Mutations in a Helical Minibinder Modelled Against a DUF3775 Domain

Asp115 of the target is the most distinctive residue of this site: a helical aspartate that, with Glu118 and Glu119 on the same helix, forms an acidic patch. Close by, Leu16, Leu20, Leu128 and Ile132 offer a nonpolar surface. The target is a DUF3775 domain-containing protein from unclassified Novosphingobium, and the binder is a minibinder of 79 residues. In the starting model, Arg54 on binder helix 2 forms salt bridges with all three acids, while Leu8 and Phe12 on helix 1 pack against the leucines. Structures and outcomes alike are computed, not measured: each mutant is judged on the predicted structure of its interface. The starting design is the first reference, and a mutant replaces it only if its modelled interface improves.

Target sequence: MPTLTITPDSAFEILLKARLYDVKVPQSDPDSGSNPSDDNGVDTLEFGAHDDTRHELVSAISDLNDDEQADLVALILVGRGDFTLAQWREAREAANDVGRAQIPDMIVGIPLVSDYLEEGLSLFNESLADYIDRH

Starting binder sequence: VSRLWFALLRAFRRLFRRYLRLFDRLSNELENADEGNEEYRQRLRRLLRFARRRIRRSRRVIQALWRKAERREDGRERQ

A model of the two together, with the target as the first chain:
């Protein structure tokens, strides 16, 4: 099994920021049929904070060094099923194809990226629920 | 800090509901899919396994977030 350079805690911090960012993105999927203005009242009031949440996520990814960013990309791609865990080296090399300057925006733009990151971390026996319990 | 954990709880509950709806839609699609289109049916089965896994994990995360919220209220009262 490959060894992660990125710490699990750092990966989970990015995961949670990504989850919060994804919630604040306007959704076209209808919810339980409640009044849209009531459902989105808090989200609407924080609409200006949507850019702040994106900036925090981009900044957190940008602060990672090259090896940590490659691990983050690989976790997402393996979690999405583009590569198996046995293809870890190939998944890490995909980060080089994107280029360091573009990695944060690429990650932020992946739909369901927090879900894929959680799937990838689970292959390394890292549980989001356990992280939440111990922090 | 409590606002962060409640925001996360709300976010993961919304995600959980989306996966429940997705699972239901995919189940219906598989039931109604053309019997001769085995490639499409296999893709639906893979998506159903993914959705089922996400539902299970989201439930665990929600439970952990709920325990975190309860522990902070208990700690506040006990101090």

1. The first mutant carries F12D on helix 1 and R54N on helix 2. Its modelled interface deteriorates sharply, and the reference stands. Phe12 packs on target Leu16, Arg19 and Leu128, and Arg54 pairs with Asp115, Glu118 and Glu119. With both replaced, the model no longer places the binder reliably. A likely reason is that Asp12 brings charge to a largely nonpolar contact while Asn54 gives up a charge that the acids favor; the two effects cannot be separated.

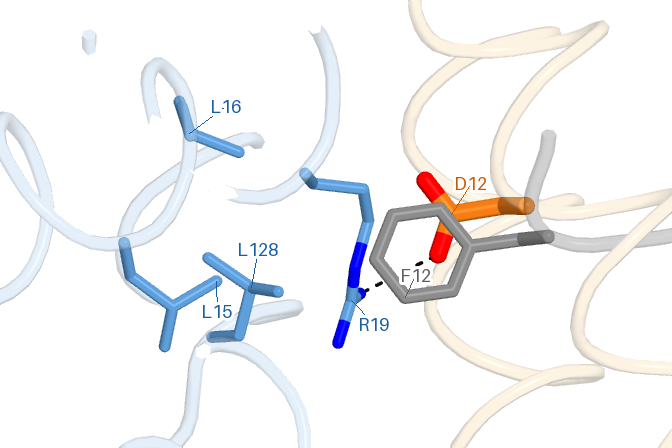
Close-up of F12D near target Leu16, Arg19 and Leu128, with the old side chain in gray, the new one in orange and the target's residues in blue. The close-ups each come from a single predicted structure, whose polar contacts are dashed; the discussion ignores those that don't recur across predictions.

2. L8Y on helix 1 is combined with R53N and V61Y on helix 2. The modelled interface deteriorates sharply, so the reference is kept. Leu8 packs on target Leu16 and Leu20, Arg53 forms a salt bridge with Glu119, and Val61 packs on Leu128. None of the three replacements has a trustworthy position in the prediction. Asn53 is uncharged and cannot keep the salt bridge, which may contribute, but no single mutation can be blamed.

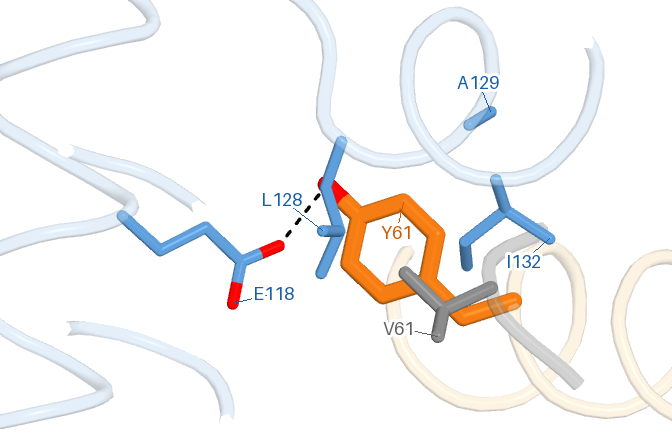
Close-up of V61Y with target Glu118, Leu128, Ala129 and Ile132.

3. The next mutant pairs R21L on helix 1 with L65M on helix 2. The modelled interface deteriorates, and the reference remains. Arg21 only grazes target Asp29, and Leu21 makes no lasting contact. Met65 still packs on Ile132, as Leu65 does. Arg54 gains packing on Glu118 and Val61 on Ala129, whereas Arg53 loses its packing on Glu119. Losing a positive charge near Asp29 may matter, though the mutations are not tested apart.

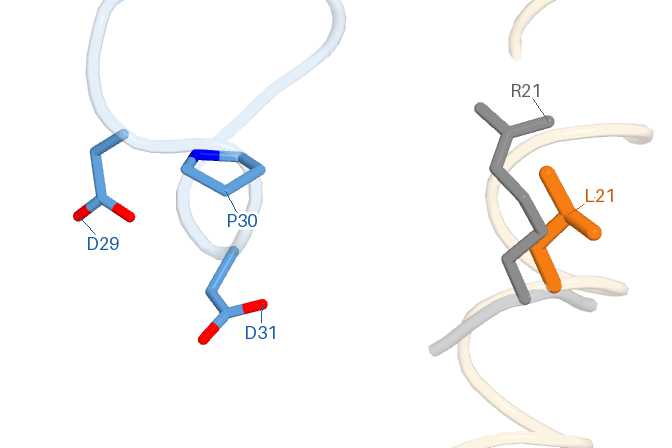
Close-up of R21L with target Asp29, Pro30 and Asp31.

4. R54F, on helix 2, is tested alone. The modelled interface deteriorates sharply, and the reference is unchanged. Arg54 packs on target Asp115 and Glu119 and forms salt bridges with both and with Glu118. The prediction gives Phe54 no dependable placement. Phenylalanine is nonpolar and uncharged, so it probably cannot replace arginine among three acids.

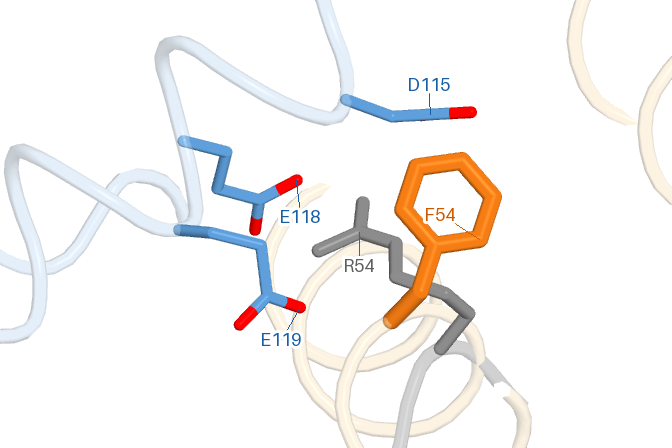
R54F laid onto the earlier design's pose, with target Asp115, Glu118 and Glu119.

5. R53S changes the neighboring helix 2 position by itself. The modelled interface deteriorates, so the reference holds. Arg53 packs on and forms a salt bridge with target Glu119; Ser53 has no stable target contact. The binder also shifts, bringing Ala11 against Arg19 and Arg57 against Glu118 and Glu119. These gains do not make up the deficit, perhaps because the short, neutral serine cannot pair with Glu119.

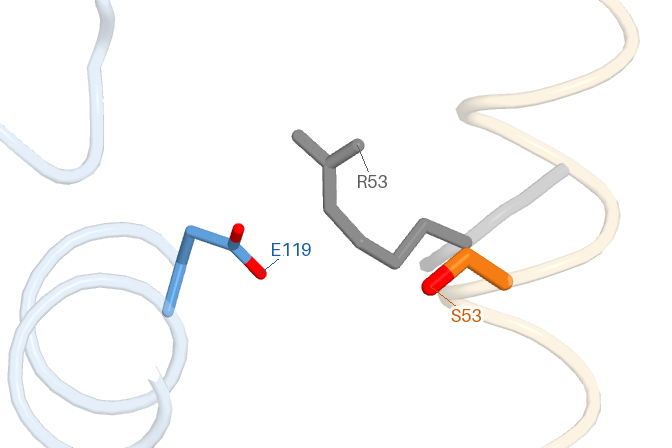
Close-up of R53S with target Glu119.

6. L8I and F12L both fall on helix 1. The modelled interface deteriorates sharply, and the reference stays in place. Leu8 packs on target Leu16 and Leu20, and Phe12 on Leu16, Arg19 and Leu128. After the change, the binding pose is too uncertain for contacts to be read. Both new residues are nonpolar, so polarity is not the issue; altered side-chain shape, including the loss of an aromatic ring, is a possible cause.

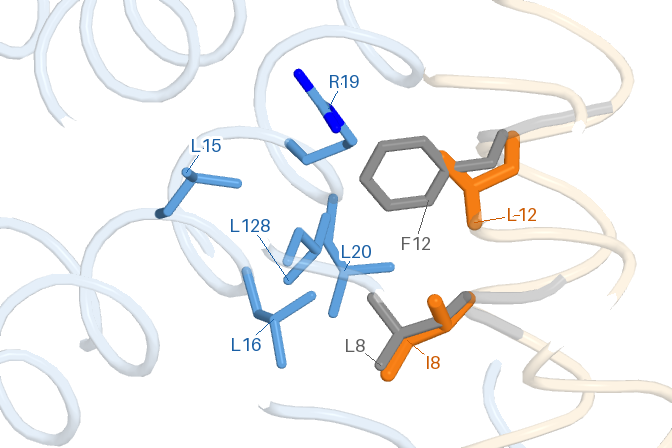
Close-up of L8I and F12L with target Leu15, Leu16, Arg19, Leu20 and Leu128.

7. F12T on helix 1 joins F50R and R54H on helix 2. The modelled interface is essentially unchanged, and the reference is retained. Thr12 merely brushes target Arg19, and His54 packs on Asp115 without the salt bridges of Arg54. Phe50 packs on Tyr116, but Arg50 packs on Arg80 and hydrogen-bonds to the backbone of Gly79. The binder shifts: Arg57 gains packing on Glu118 and Val61 on Ala129, while Arg53 loses packing on Glu119. The new contacts may offset those lost.

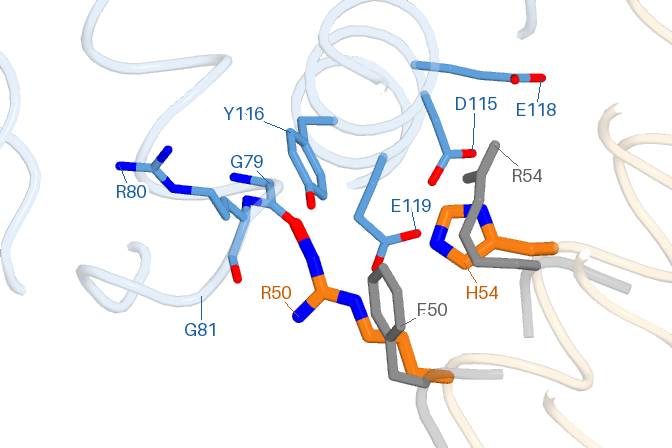
Close-up of F50R and R54H with target Gly79, Arg80, Asp115, Tyr116, Glu118 and Glu119.

8. Three helix 2 mutations come together here: R53N, V61K and A64M. The modelled interface deteriorates sharply, leaving the reference as it was. Arg53 pairs with target Glu119, Val61 packs on Leu128, and Ala64 packs on Ala129 and Ile132. The mutant's own contacts cannot be assigned with confidence. Lys61 puts a charge where valine meets a leucine, a plausible contributor, but the three effects remain entangled.

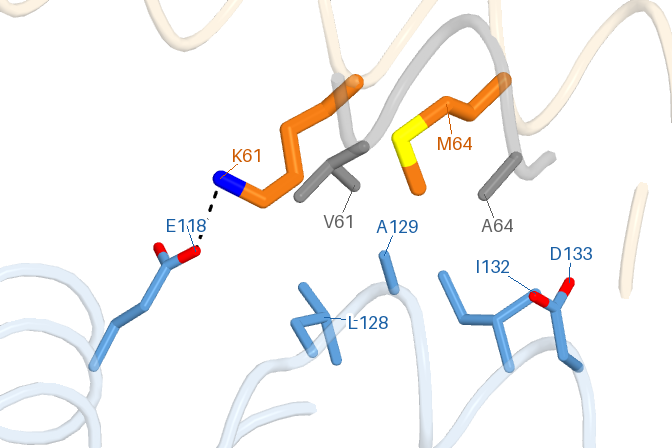
Close-up of V61K and A64M with target Leu128, Ala129, Ile132 and Asp133.

9. R53E, R54Y and R57M replace three arginines on helix 2. The modelled interface deteriorates sharply, and the reference persists. Arg53 and Arg54 form salt bridges with the target's acids, and Arg57 pairs with Glu119 and hydrogen-bonds to Ser122. The altered binder has no well-defined pose. The mutant removes three positive charges and adds a negative one opposite an acidic patch, a likely reason for the combined result.

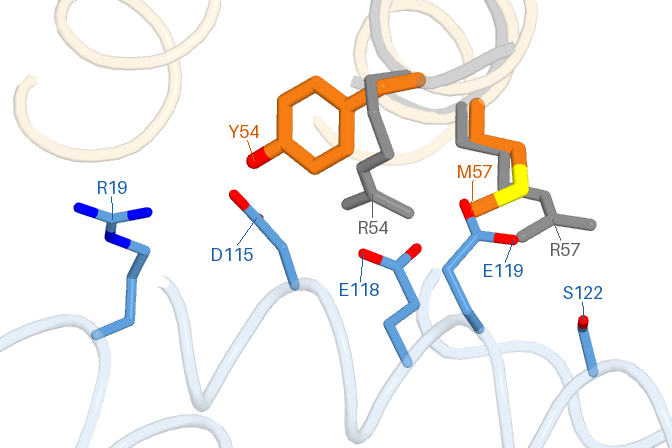
R54Y and R57M laid onto the earlier design's pose, with target Asp115, Glu118, Glu119 and Ser122.

10. A7M and R10E on helix 1 accompany R54E on helix 2. The modelled interface deteriorates sharply, and the reference does not change. Ala7 lightly touches target Leu20, and Arg10 lightly touches Val42; Arg54 makes the main contacts, with Asp115, Glu118 and Glu119. The model cannot settle where the mutant sits. Glu54 would bring like charge to those three acids, so repulsion probably contributes, though the other mutations are not excluded.

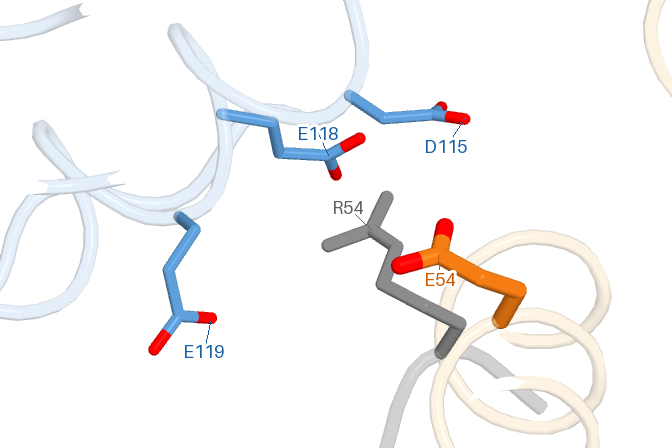
Close-up of R54E with target Asp115, Glu118 and Glu119.

11. V1E alters the loop at the start of the binder. The modelled interface improves, and this mutant becomes the reference. Neither Val1 nor Glu1 makes a steady contact with the target, so the contacts do not explain the gain.

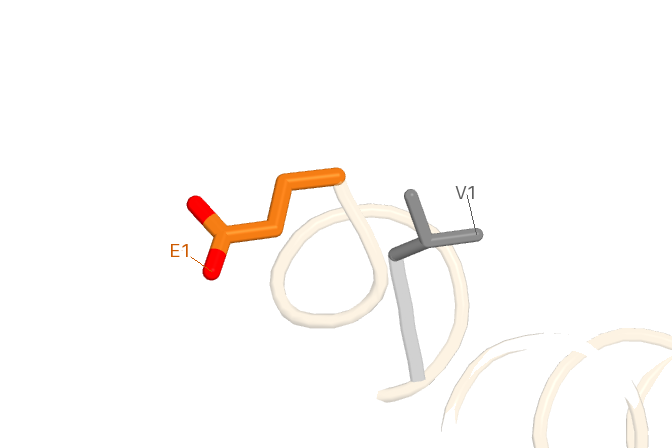
Close-up of V1E, with no target residue close enough to be drawn.

12. A7T, on helix 1, is made alone in the new reference. The modelled interface stays about level, and the mutation is not carried forward. Ala7 scarcely reaches target Leu20, whereas Thr7 packs on it. One added contact of this modest size may simply be too little to matter.

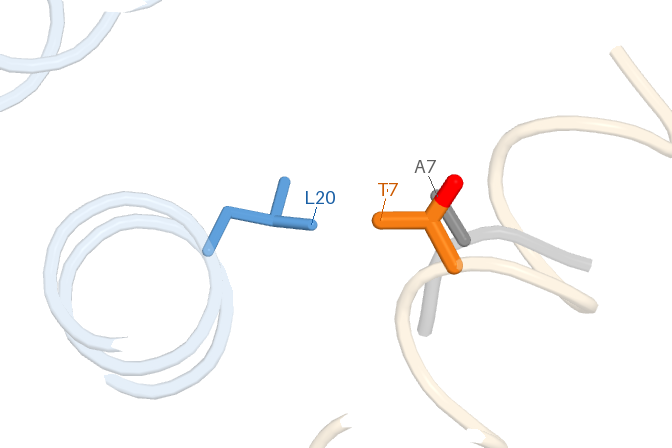
Close-up of A7T with target Leu20.

13. W5T and R18Q both change helix 1. The modelled interface improves, and the double mutant becomes the reference. Trp5 has only marginal contact with target Ile132 and His135, and Thr5 has none that lasts. Arg18 skims Ser28 and Asp29, while Gln18 packs on Pro26. Elsewhere, Lys68 loses a hydrogen bond to the backbone of Ile132. These contacts do not clearly account for the gain, nor show which mutation brings it.

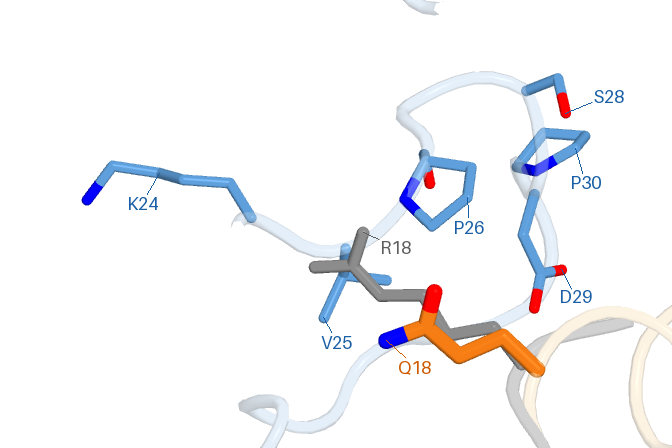
Close-up of R18Q with target Pro26, Ser28, Asp29 and Pro30.

14. L8Y and R14E on helix 1 are joined by R54A on helix 2. The modelled interface deteriorates sharply, and the reference is preserved. Tyr8 still packs on target Leu16 and Leu20. Glu14 loses Arg14's slight contact with Asp22 and Val23, and Ala54 loses both packing and salt bridges with Asp115, Glu118 and Glu119. The binder shifts, and Arg57 no longer hydrogen-bonds to Ser122. The missing charge at position 54 is a likely factor, but not an isolated one.

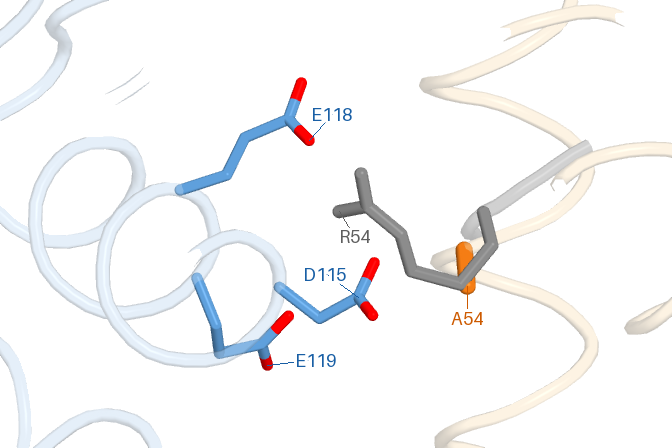
Close-up of R54A with target Asp115, Glu118 and Glu119.

15. L15M and Q18R on helix 1 are combined with N37S in the loop between the helices. The modelled interface improves, and all three mutations enter the reference. Leu15 packs on target Arg19 and Asp115; Met15 packs on Arg19, Val23 and Pro30. Gln18 packs on Pro26, whereas the restored Arg18 packs on Asp29 and Pro30, forms salt bridges with Asp29 and Asp39, and hydrogen-bonds to the backbone of Val23. Tyr19 and Leu22 also gain packing on Pro30. Residue 37 has no steady contact before or after. Arginine's charge suits the two aspartates and may help, but the contributions are not separated.

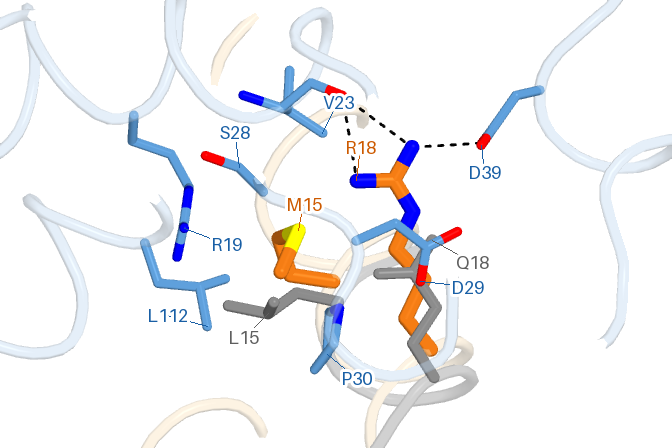
Close-up of L15M and Q18R with target Arg19, Val23, Asp29, Pro30 and Asp39.

16. A11L enlarges a helix 1 side chain. The modelled interface deteriorates sharply, and the reference is not replaced. Ala11 packs on target Arg19 and Val23, while Leu11 packs on Leu20, Val23 and Val42. Leu8 now packs on Phe47 and loses Leu16 and Leu20, and Met15 loses Pro30. The larger leucine probably disturbs its neighbors' packing, so its own new contacts bring no net benefit.

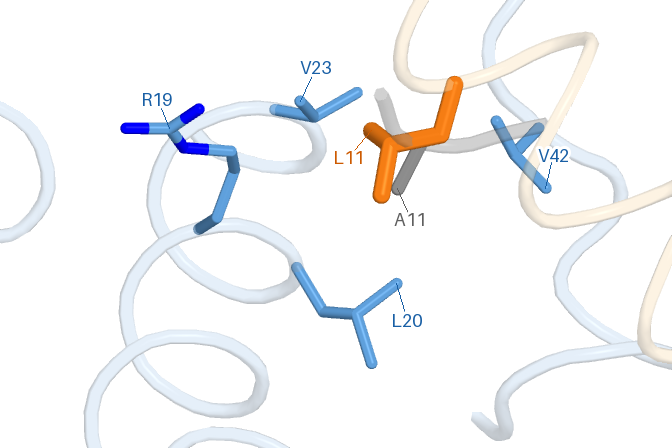
Close-up of A11L with target Arg19, Leu20, Val23 and Val42.

17. L65E changes one residue of helix 2. The modelled interface deteriorates sharply, and the reference stands. Leu65 packs on target Ile132, but Glu65 has no clearly predicted place. Putting a negative charge against a nonpolar isoleucine is the probable fault.

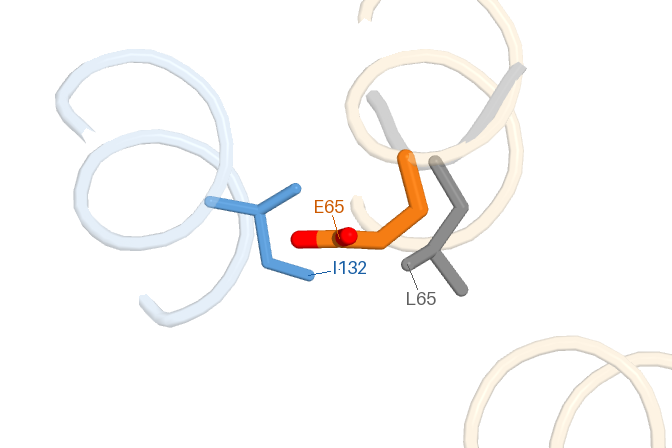
L65E laid onto the earlier design's pose, with target Ile132.

The best design overall is the reference set by mutant 15. It differs from the start by V1E, W5T, L15M and N37S, with Arg18 restored, and its modelled interface is far better than the starting one.

Final binder sequence: ESRLTFALLRAFRRMFRRYLRLFDRLSNELENADEGSEEYRQRLRRLLRFARRRIRRSRRVIQALWRKAERREDGRERQ

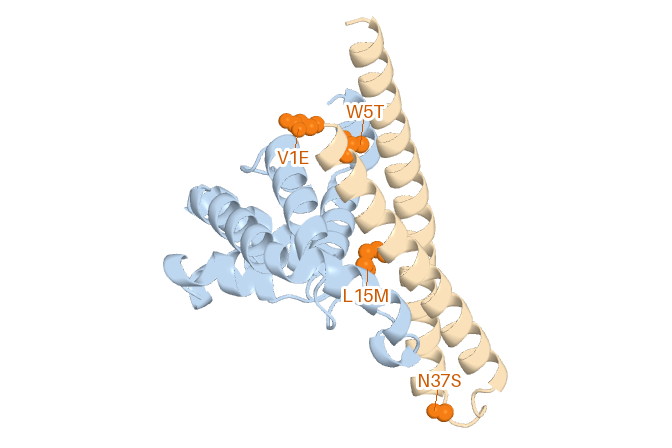
The whole final complex, with the target in pale blue, the binder in pale orange and the side chains that differ from the start as orange spheres.

What the predictions favor for this target is a basic face beside a closely fitted nonpolar one. Position 54 calls for arginine to meet Asp115, Glu118 and Glu119: phenylalanine fails there alone, and asparagine, tyrosine, glutamate and alanine fail in combinations. Histidine holds level only in a shifted pose with other mutations. Arg53 is also favored, since serine alone weakens the modelled interface. Arg18 makes fitting contacts with Asp29 and Asp39, although glutamine also appears in an improved mutant, so its own value stays open.

On the nonpolar side, position 65 needs an uncharged side chain against Ile132, and position 11 needs a small one. Leu8 and Phe12 pack well on the target's leucines, but their replacements are tested only in combinations, one of which holds level without Phe12. Met15 belongs to an improved combination, and Glu1 helps for reasons the contacts do not reveal. The clearest things to avoid are lost positive charge at positions 53 and 54, a negative charge at 65 and added bulk at 11.